Predicted effects of sequence edits in a minibinder against a bacterial cyclic nucleotide-binding domain

The surface covered by the binder is a largely greasy helical face, with arginines scattered along it and a strand-built patch at one side. It belongs to a cyclic nucleotide-binding domain-containing protein from Rhodospirillales, and the binder is an 84-residue minibinder. Both the complex structures and the verdicts on binding were computed, not measured in an experiment.

Target sequence: MNYGITVALLRRVPIFASMEAGALKLLAFSSTYLTVDDGEIICHEGDASDGVYVIEAGKVEVLVERGDTRVRVAVVGPNEVVGEMAVILSQPRSATLKALGPGRLVKIDADIFLSTVTGNAESALGVLRILCARLNGMLRRYEDLSRRLDHPG

Starting binder sequence: GKKTIEEAFLDVAKADDPNYPPAEVTVPVLTDAESYMMGVKPGQKAKVKLKLKSGNDLVIDFDNSKDGKPLTLTAYVEKNPDAQ

Computed backbone of the complex, before any changes:
């Protein structure tokens, strides 16, 4: 296994980019690699949150069941993370993840992810950094949409 | 104005040190999509307690249970009587 490739992927993901090299190596060493086909279910809403997914290639739909309908609430792509918050919160998966086309993912074990983020004396800072990265991503997307609506040119 | 979300959360973590003022931050999550990405579905609440160096807890409360209101998260330090 060439863990250098996995470490390089993790450094491109904002919530991992600031981690110490040792922490990134531990995440990489504990990772499982998944090749997925178009339409493959990666996990179901309500499943135990046993890992955090980082997308290396391809796209993943984030789907929520609403009665008899399934609603796509997001599409995530390369260098993005999904499923980290359910692990941090010790909650079941809040959505179904489904491959949109063929792809490659890195699955980080939930216990190793938590221990890496929280296992040092700076555990609160690790979780805060993850929350900040998620919220900043949301704000950037919201601001970009707002600019397009104000100046549709 | 000038304070980022990251700076606001760091001010909360700094409040564990008695030389810093108490701090609390509340942030709304602007879309249902991001609420699902946070892992807290409509109608749910969640709470995370993370141990600080002092032995106090950093608490992050997620509240998506209020009808007609977005998911909010609130972060603050909760004093533990056994902490340093």
């Amino acid at each position: 296994m060439n863990y250098g490739i996995t470490v390089a992927l993790l450094r491109r993901v904002p919530i991992f980019a600031s981690m110490e090299a040792g922490a990134l190596k531990l995440l990489a060493f504990s990772s499982t690699y998944l090749t997925v086909d178009d339409g493959e279910i990666i996990c179901h809403e309500g499943d135990a949150s046993d890992g955090v997914y980082v997308i290396e290639a391809g796209k993943v739909e984030v789907l929520v069941e609403r009665g008899d309908t399934r609603v796509r609430v997001a599409v995530v792509g390369p260098n993005e993370v999904v499923g980290e918050m359910a692990v941090i919160l010790s909650q079941p998966r809040s959505a179904t993840l489904k491959a949109l086309g063929p792809g490659r993912l890195v699955k980080i074990d939930a216990d190793i992810f938590l221990s890496t983020v929280t296992g040092n004396a700076e555990s609160a800072l690790g979780v805060l950094r993850i929350l900040c990265a998620r919220l900043n991503g949301m704000l950037r997307r919201y601001e970009d949409l707002s600019r397009r609506l104000d100046h549709p040119g | 104005g000038k304070k980022t979300i990251e700076e606001a959360f760091l001010d909360v973590a700094k409040a564990d040190d008695p030389n810093y003022p108490p701090a609390e931050v509340t942030v709304p999550v602007l879309t249902d999509a991001e609420s699902y990405m946070m892992g807290v579905k409509p109608g749910q609440k969640a709470k995370v307690k993370l141990k600080l160096k002092s032995g106090n807890d950093l608490v992050i409360d997620f509240d998506n249970s209020k009808d007609g209101k977005p998911l909010t998260l609130t972060a603050y330090v909760e004093k533990n009587p056994d902490a340093q």

On the target, the greasy face is formed mainly by L125, L128, L131, C132, L135, M138 and L139, with R129, R134 and R141 among them. M85, I88 and L89 come from another helix, T118 and A124 lie further along, and V62, R66 and V73 sit on strands. In the starting model, the binder's helix 1 lay over C132, L135 and L139, its helix 2 reached M138, R141 and the strand patch, and its strands 2 and 3 covered L89, T118, A124 and L131. Each variant below was built on the running best, which was replaced only when predicted binding improved.

1. The first edit was F9L, in the middle of the binder's helix 1. F9 packed against L128, C132 and L135 of the target. The variant was a poorer predicted binder than the starting design, which remained the running best. L9 still met L128 but no longer reached C132 or L135. Leucine is smaller than phenylalanine and has no aromatic ring, so it probably filled this greasy site less completely.

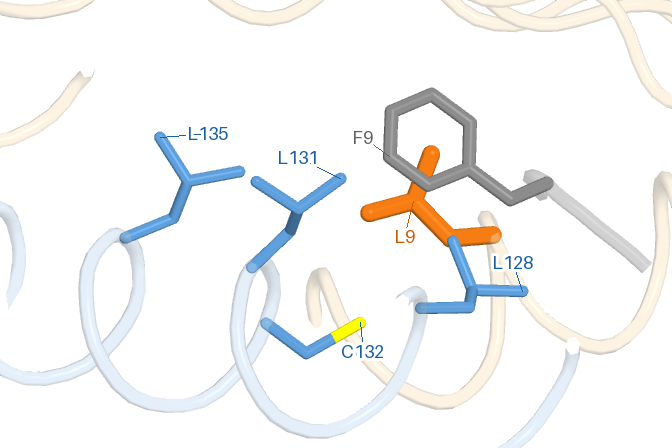
Close-up of F9L, with the old side chain in gray, the new one in orange and target residues L128, L131, C132 and L135 in blue. Each close-up shows one of several predicted models, with close polar atoms joined by dashes; only those that persist from model to model count as bonds in the text.

2. The next edit, I5L, lay near the start of helix 1, where I5 packed on the target's L135 and L139. Predicted binding was essentially unchanged, and the edit was not carried forward. L5 rested on the same two residues. Isoleucine and leucine are equally greasy and alike in size, which probably explains why the swap mattered so little.

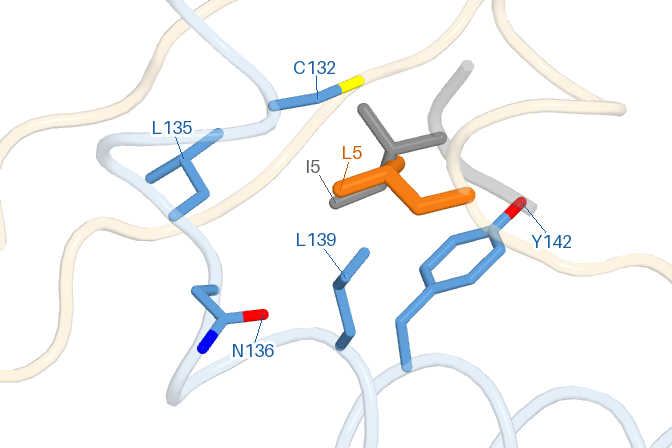
Close-up of I5L beside target residues C132, L135, N136, L139 and Y142.

3. A33G altered helix 2 of the binder, at a point where A33 touched V73 on the target's strand patch. Predicted binding stayed about level with the running best, which was kept. G33 made only marginal contact with V73. Alanine has just a small methyl side chain, so there was probably little packing to lose here.

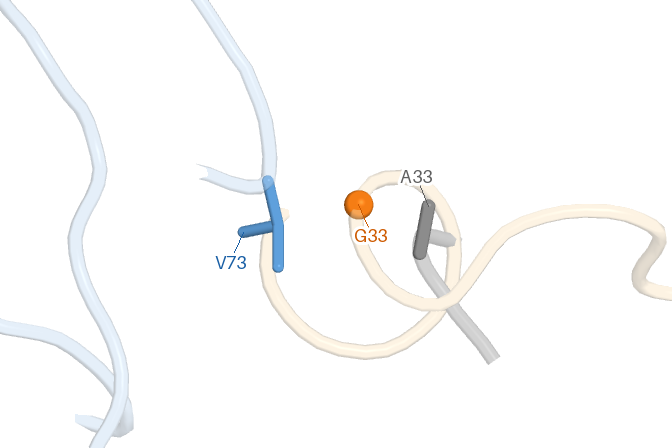
Close-up of A33G beside target residue V73.

4. V48K placed a charged residue on the binder's strand 2, where V48 had packed on the target's I88. The edit left predicted binding roughly where it was, and the running best did not change. K48 gave up the greasy packing, but its side chain hydrogen-bonded to the backbone of I88. That polar bond may have offset the lost contact.

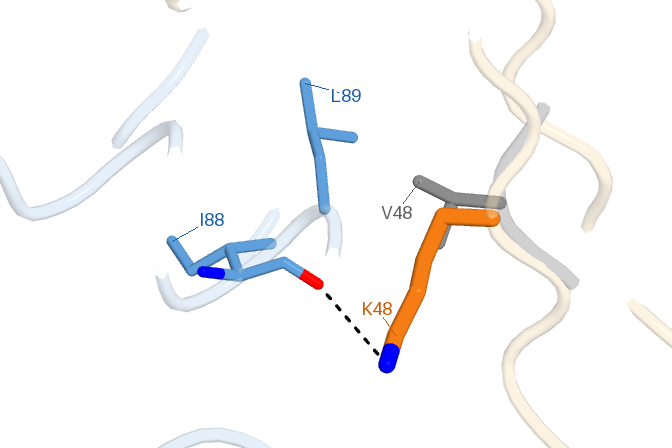
Close-up of V48K beside target residues I88 and L89.

5. This variant combined I5N, V29I and Y36L. I5 packed on L135 and L139, and V29, in the loop before helix 2, packed on M138. Y36, in helix 2, lay against V64, R66 and V73, hydrogen-bonded to R66, and made a backbone hydrogen bond to S94. Together the edits were predicted to diminish binding severely, and none was kept. The new side chains could not be placed reliably in the model, so their contacts are unknown. Polar asparagine in a greasy site and the loss of tyrosine's hydroxyl are both plausible causes, but the variant does not separate them.

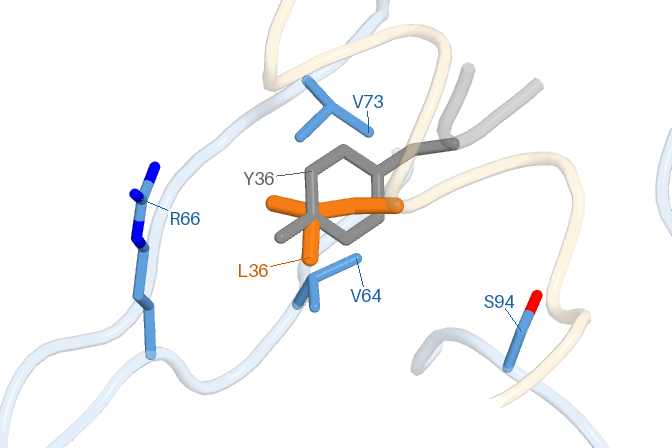
Close-up of Y36L beside target residues V64, R66, V73 and S94.

6. F9H returned to the middle of helix 1, where F9 still packed on L128, C132 and L135. It was a poorer predicted binder, and F9 stayed in the running best. H9 held no lasting contact with the target, although V12 of the binder newly touched L125. Histidine keeps an aromatic ring but is far more polar than phenylalanine, which probably suits this greasy surface badly.

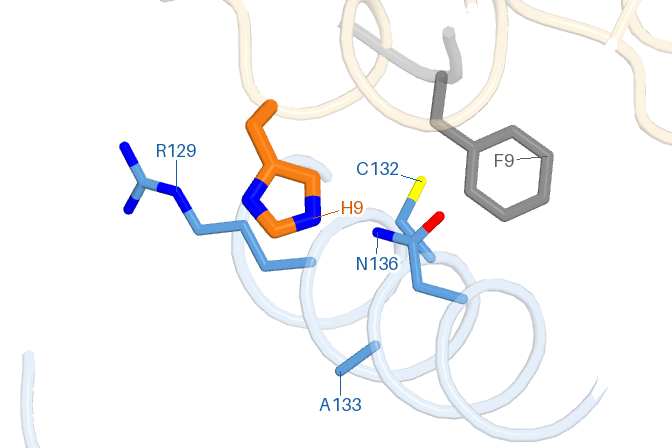
Close-up of F9H beside target residues R129, C132, A133 and N136, with the old binder laid onto the new pose.

7. E34D shortened an acidic side chain in helix 2. E34 packed on M138 and formed a salt bridge with R141 of the target. The variant was a better predicted binder, so D34 was carried forward into a new running best. D34 kept both the packing and the salt bridge, which fits a site that favors negative charge near R141. Those contacts do not explain the gain itself. Elsewhere, the binder's E6 formed a salt bridge with R129, but whether this contributed is unclear.

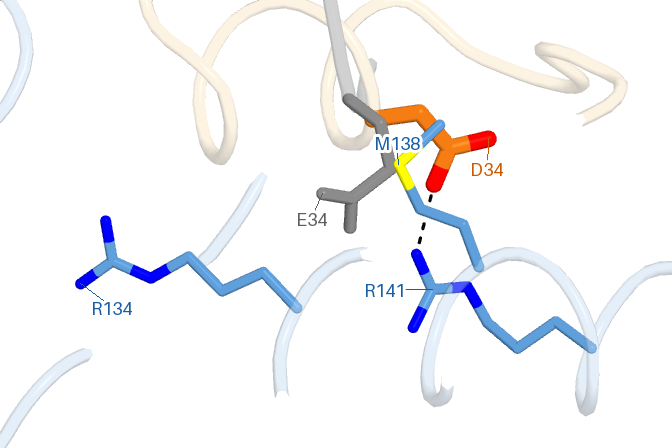
Close-up of E34D beside target residues R134, M138 and R141.

8. M38F, also in helix 2, was tested on the design carrying D34. There, M38 packed on R134, L135 and M138. Predicted binding was weaker than that of the running best, and M38 was retained. F38 kept all of those neighbors and reached L131 as well, so the listed contacts do not account for the loss.

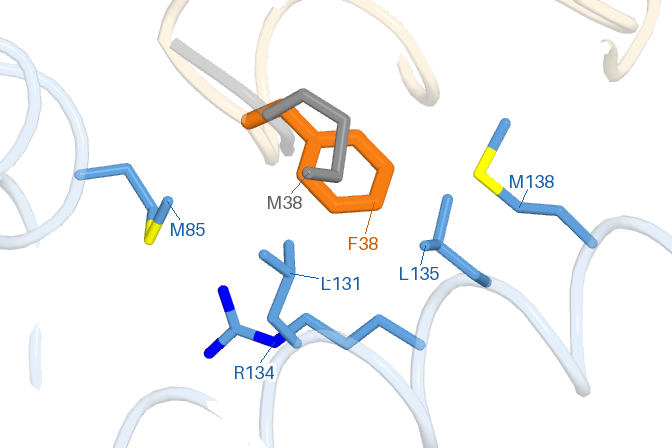
Close-up of M38F beside target residues M85, L131, R134, L135 and M138.

9. The edits M37F, L50I and L71Q were made together. M37, in helix 2, packed on R134 and made a backbone hydrogen bond to it. L50, on strand 2, packed on T118, A124 and V127, while L71, on strand 4, only grazed L135 and M138. The combination was a much poorer predicted binder and was dropped. F37 still packed on R134 but without the backbone bond, I50 no longer reached V127, and Q71 had no stable contact. Any of these changes could have contributed, and the variant does not show which mattered most.

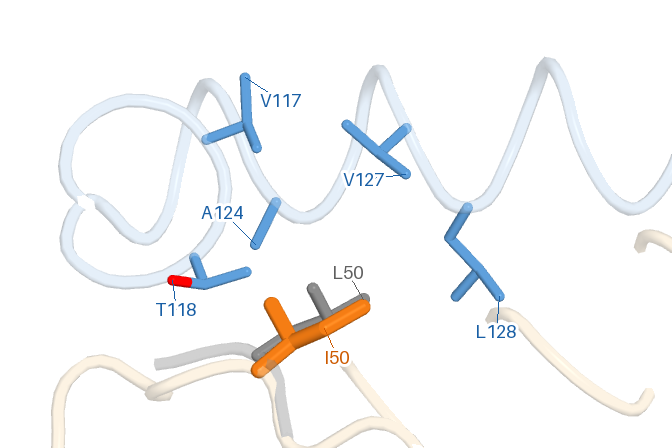
Close-up of L50I beside target residues V117, T118, A124, V127 and L128.

10. L50K tested the same strand 2 position alone. L50 packed on the target's T118, A124 and V127. The edit was expected to hurt binding badly, and L50 was kept. The model gave no dependable placement for K50, so its new contacts cannot be described. A charged side chain is probably a poor replacement for leucine beside A124 and V127.

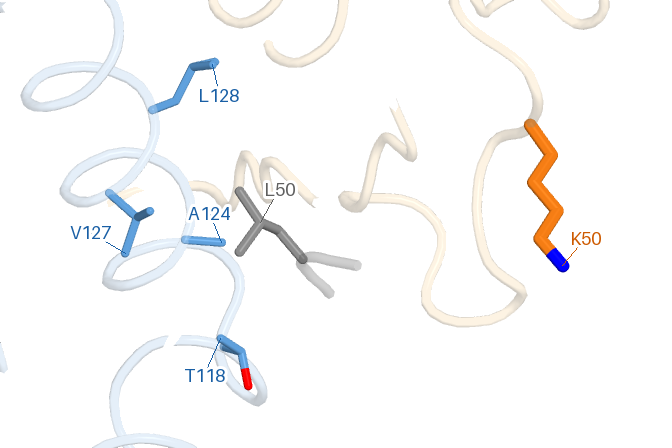
Close-up of L50K beside target residues T118, A124, V127 and L128, with the variant laid onto the earlier design's pose.

11. I5Y, K41S and V48Y were introduced together. I5 packed on C132 and L135, K41 formed a salt bridge with E45 and lay against S94, and V48 packed on I88 and L89. The variant was predicted to bind less well than the running best, which stood. Y5 packed on C132, L135 and L139, and its side chain hydrogen-bonded to N136 and to the backbone of C132. Y48 extended its packing to T118, but S41 scarcely met S94. Serine has no charge with which to pair with E45, a possible cost that the combination cannot isolate.

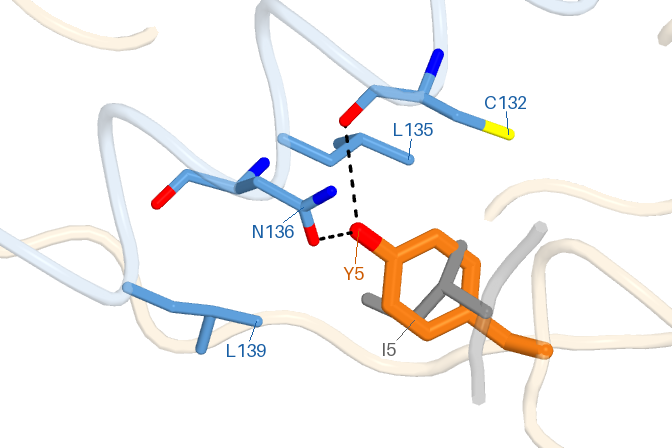
Close-up of I5Y beside target residues C132, L135, N136 and L139.

12. A46R, L52Y and K53E all fell on or beside strand 2. A46 packed on L89, whereas L52 and K53 made only slight contact with A121. Predicted binding was reduced, and all three edits were set aside. R46 packed on Q91 instead of L89, Y52 met N120 and A121, and E53 formed a backbone-to-backbone hydrogen bond with G119. Charged arginine may suit the greasy surroundings of L89 less well than alanine, but the other edits could also be responsible.

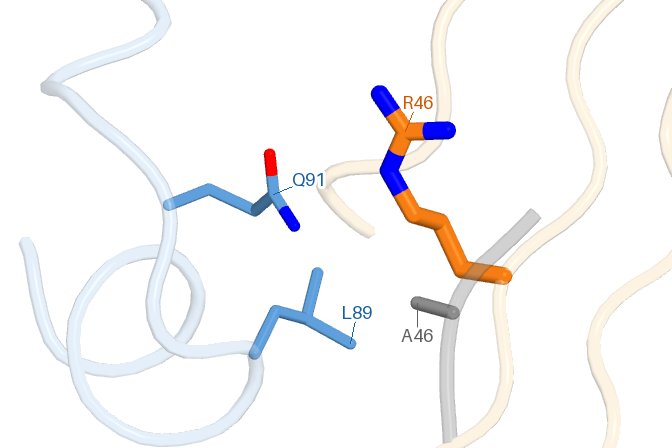
Close-up of A46R beside target residues L89 and Q91.

13. I5V, E6M and L10P were grouped in helix 1. I5 packed on C132 and L135, E6 touched C132 and formed a salt bridge with R129, and L10 packed on L128. The combination was a far poorer predicted binder, so the running best went unchanged. V5 kept its greasy contacts and added N136, but M6 lost the salt bridge and P10 hardly met L128. Methionine cannot replace the charge of glutamate, and proline tends to disrupt helices. Either may have contributed, with neither tested alone.

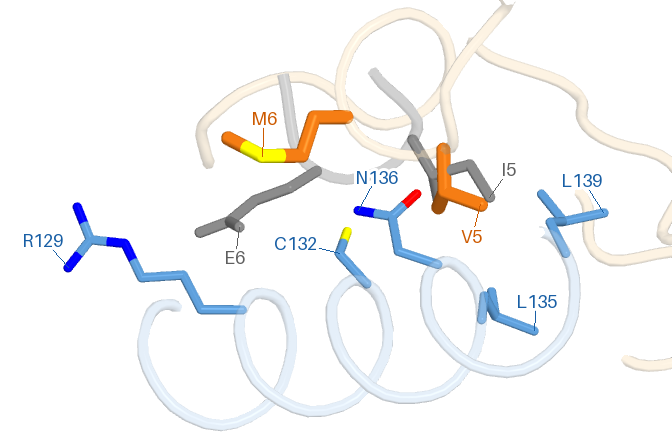
Close-up of I5V and E6M beside target residues R129, C132, L135, N136 and L139.

14. D34W replaced the aspartate gained earlier in helix 2, which packed on M138 and formed a salt bridge with R141. Predicted binding was much weaker, and D34 was kept. W34 still packed on M138, but the salt bridge was gone. Tryptophan carries no negative charge to pair with R141, a likely part of the cost.

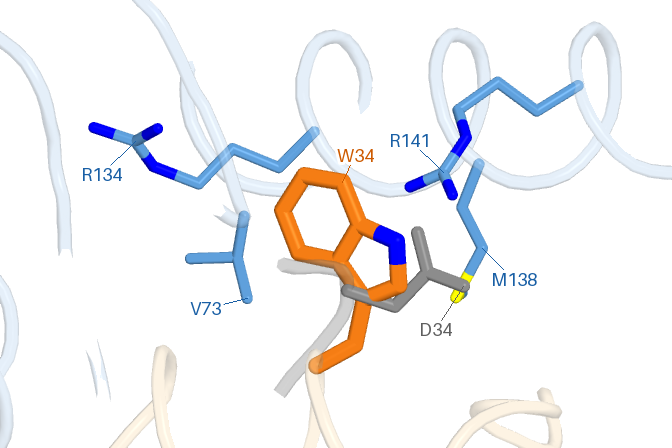
Close-up of D34W beside target residues V73, R134, M138 and R141.

15. K14E, A46L and V48I were combined. K14, in helix 1, had no steady contact with the target, A46 packed on L89, and V48 packed on I88 and L89. The variant was a better predicted binder, and all three edits entered the running best. E14 still made no steady contact, L46 packed on Q91 as well as L89, and I48 kept its neighbors. The larger aliphatic side chains on strand 2 may have covered the greasy surface more fully, but no variant separated the three effects.

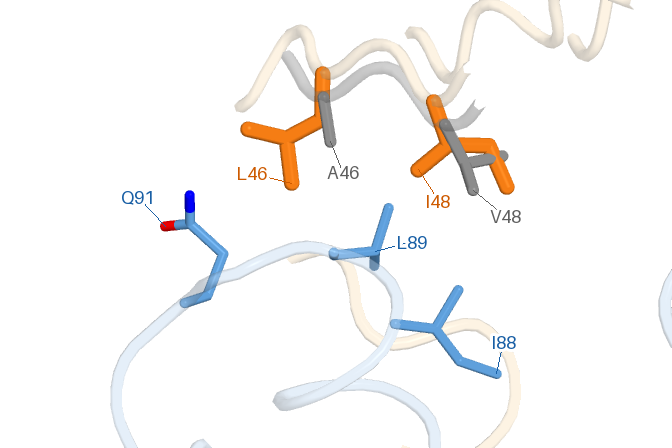
Close-up of V48I and A46L beside target residues I88, L89 and Q91.

16. F9I, A13I and F62I were tested together on this updated design. F9 packed on L128 and C132, A13 made slight contact with L125 and L128, and F62, on strand 3, packed on M85, L89 and L131. The variant was predicted to bind far less well, and none of its edits was kept. I9 retained only L128, I13 gained nothing new, and I62 barely reached L131. Isoleucine is smaller than phenylalanine and lacks its ring, so the greasy surface was probably covered less well, though the edits' separate shares are unknown.

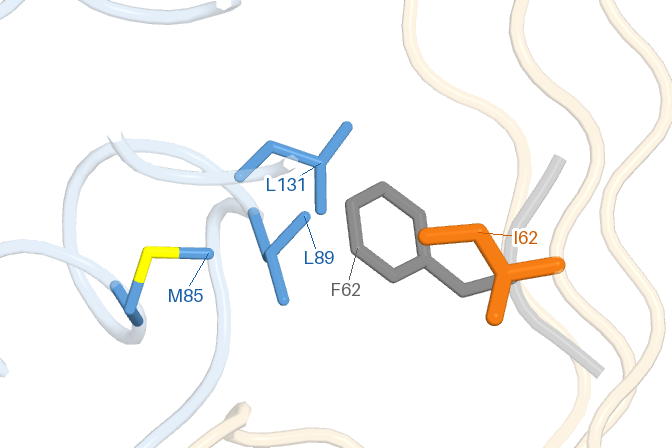
Close-up of F62I beside target residues M85, L89 and L131.

The best design overall was the one reached in variant 15. It differed from the starting binder by K14E, E34D, A46L and V48I, and it was a far better predicted binder than that starting point.

Final binder sequence: GKKTIEEAFLDVAEADDPNYPPAEVTVPVLTDADSYMMGVKPGQKLKIKLKLKSGNDLVIDFDNSKDGKPLTLTAYVEKNPDAQ

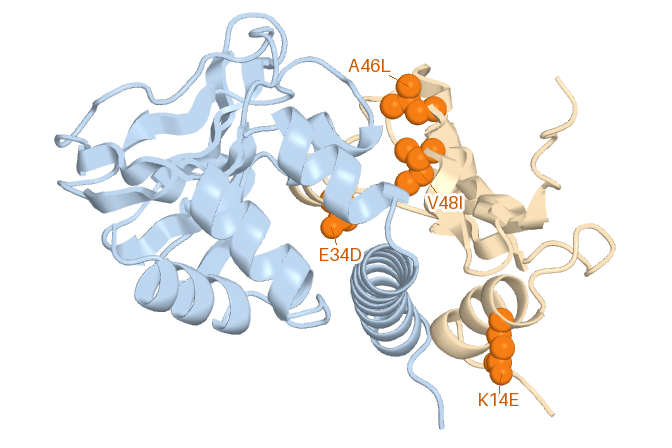
The whole final complex, with the target in pale blue, the binder in pale orange and the side chains that differ from the start shown as orange spheres.

Taken together, the predictions favor a binder that lays greasy side chains along the target's helical face and places charges only where a partner is available. In helix 1, position 9 favored phenylalanine: leucine and histidine were each predicted to be poorer alone, and isoleucine did poorly in company. Position 5 accepted isoleucine or leucine against L135 and L139, while its other replacements were tried only in combinations that lost ground.

In helix 2, position 34 favored aspartate, which pairs with R141. Glutamate made the same pairing but ranked lower, and tryptophan was much poorer. Methionine was preferred to phenylalanine at position 38, for reasons the contacts leave open. Position 33 tolerated glycine.

On strand 2, leucine at position 50 suited the surface around T118 and A124, and lysine there was strongly disfavored. Leucine at 46 and isoleucine at 48 came with a predicted gain, though their individual value is untested. Lysine at 48 was tolerated in the original design, so a charge near the greasy surface is not always costly. Phenylalanine at position 62, over M85, L89 and L131, also appears worth keeping, with less certainty.

The predictions advise against putting polar or charged groups at positions 9 and 50, and against removing the acid that faces R141. Losing the E6 pairing with R129 or the K41 pairing with E45, or placing proline within helix 1, coincided with poorer predictions, but only alongside other edits. Those remain cautions, not settled rules.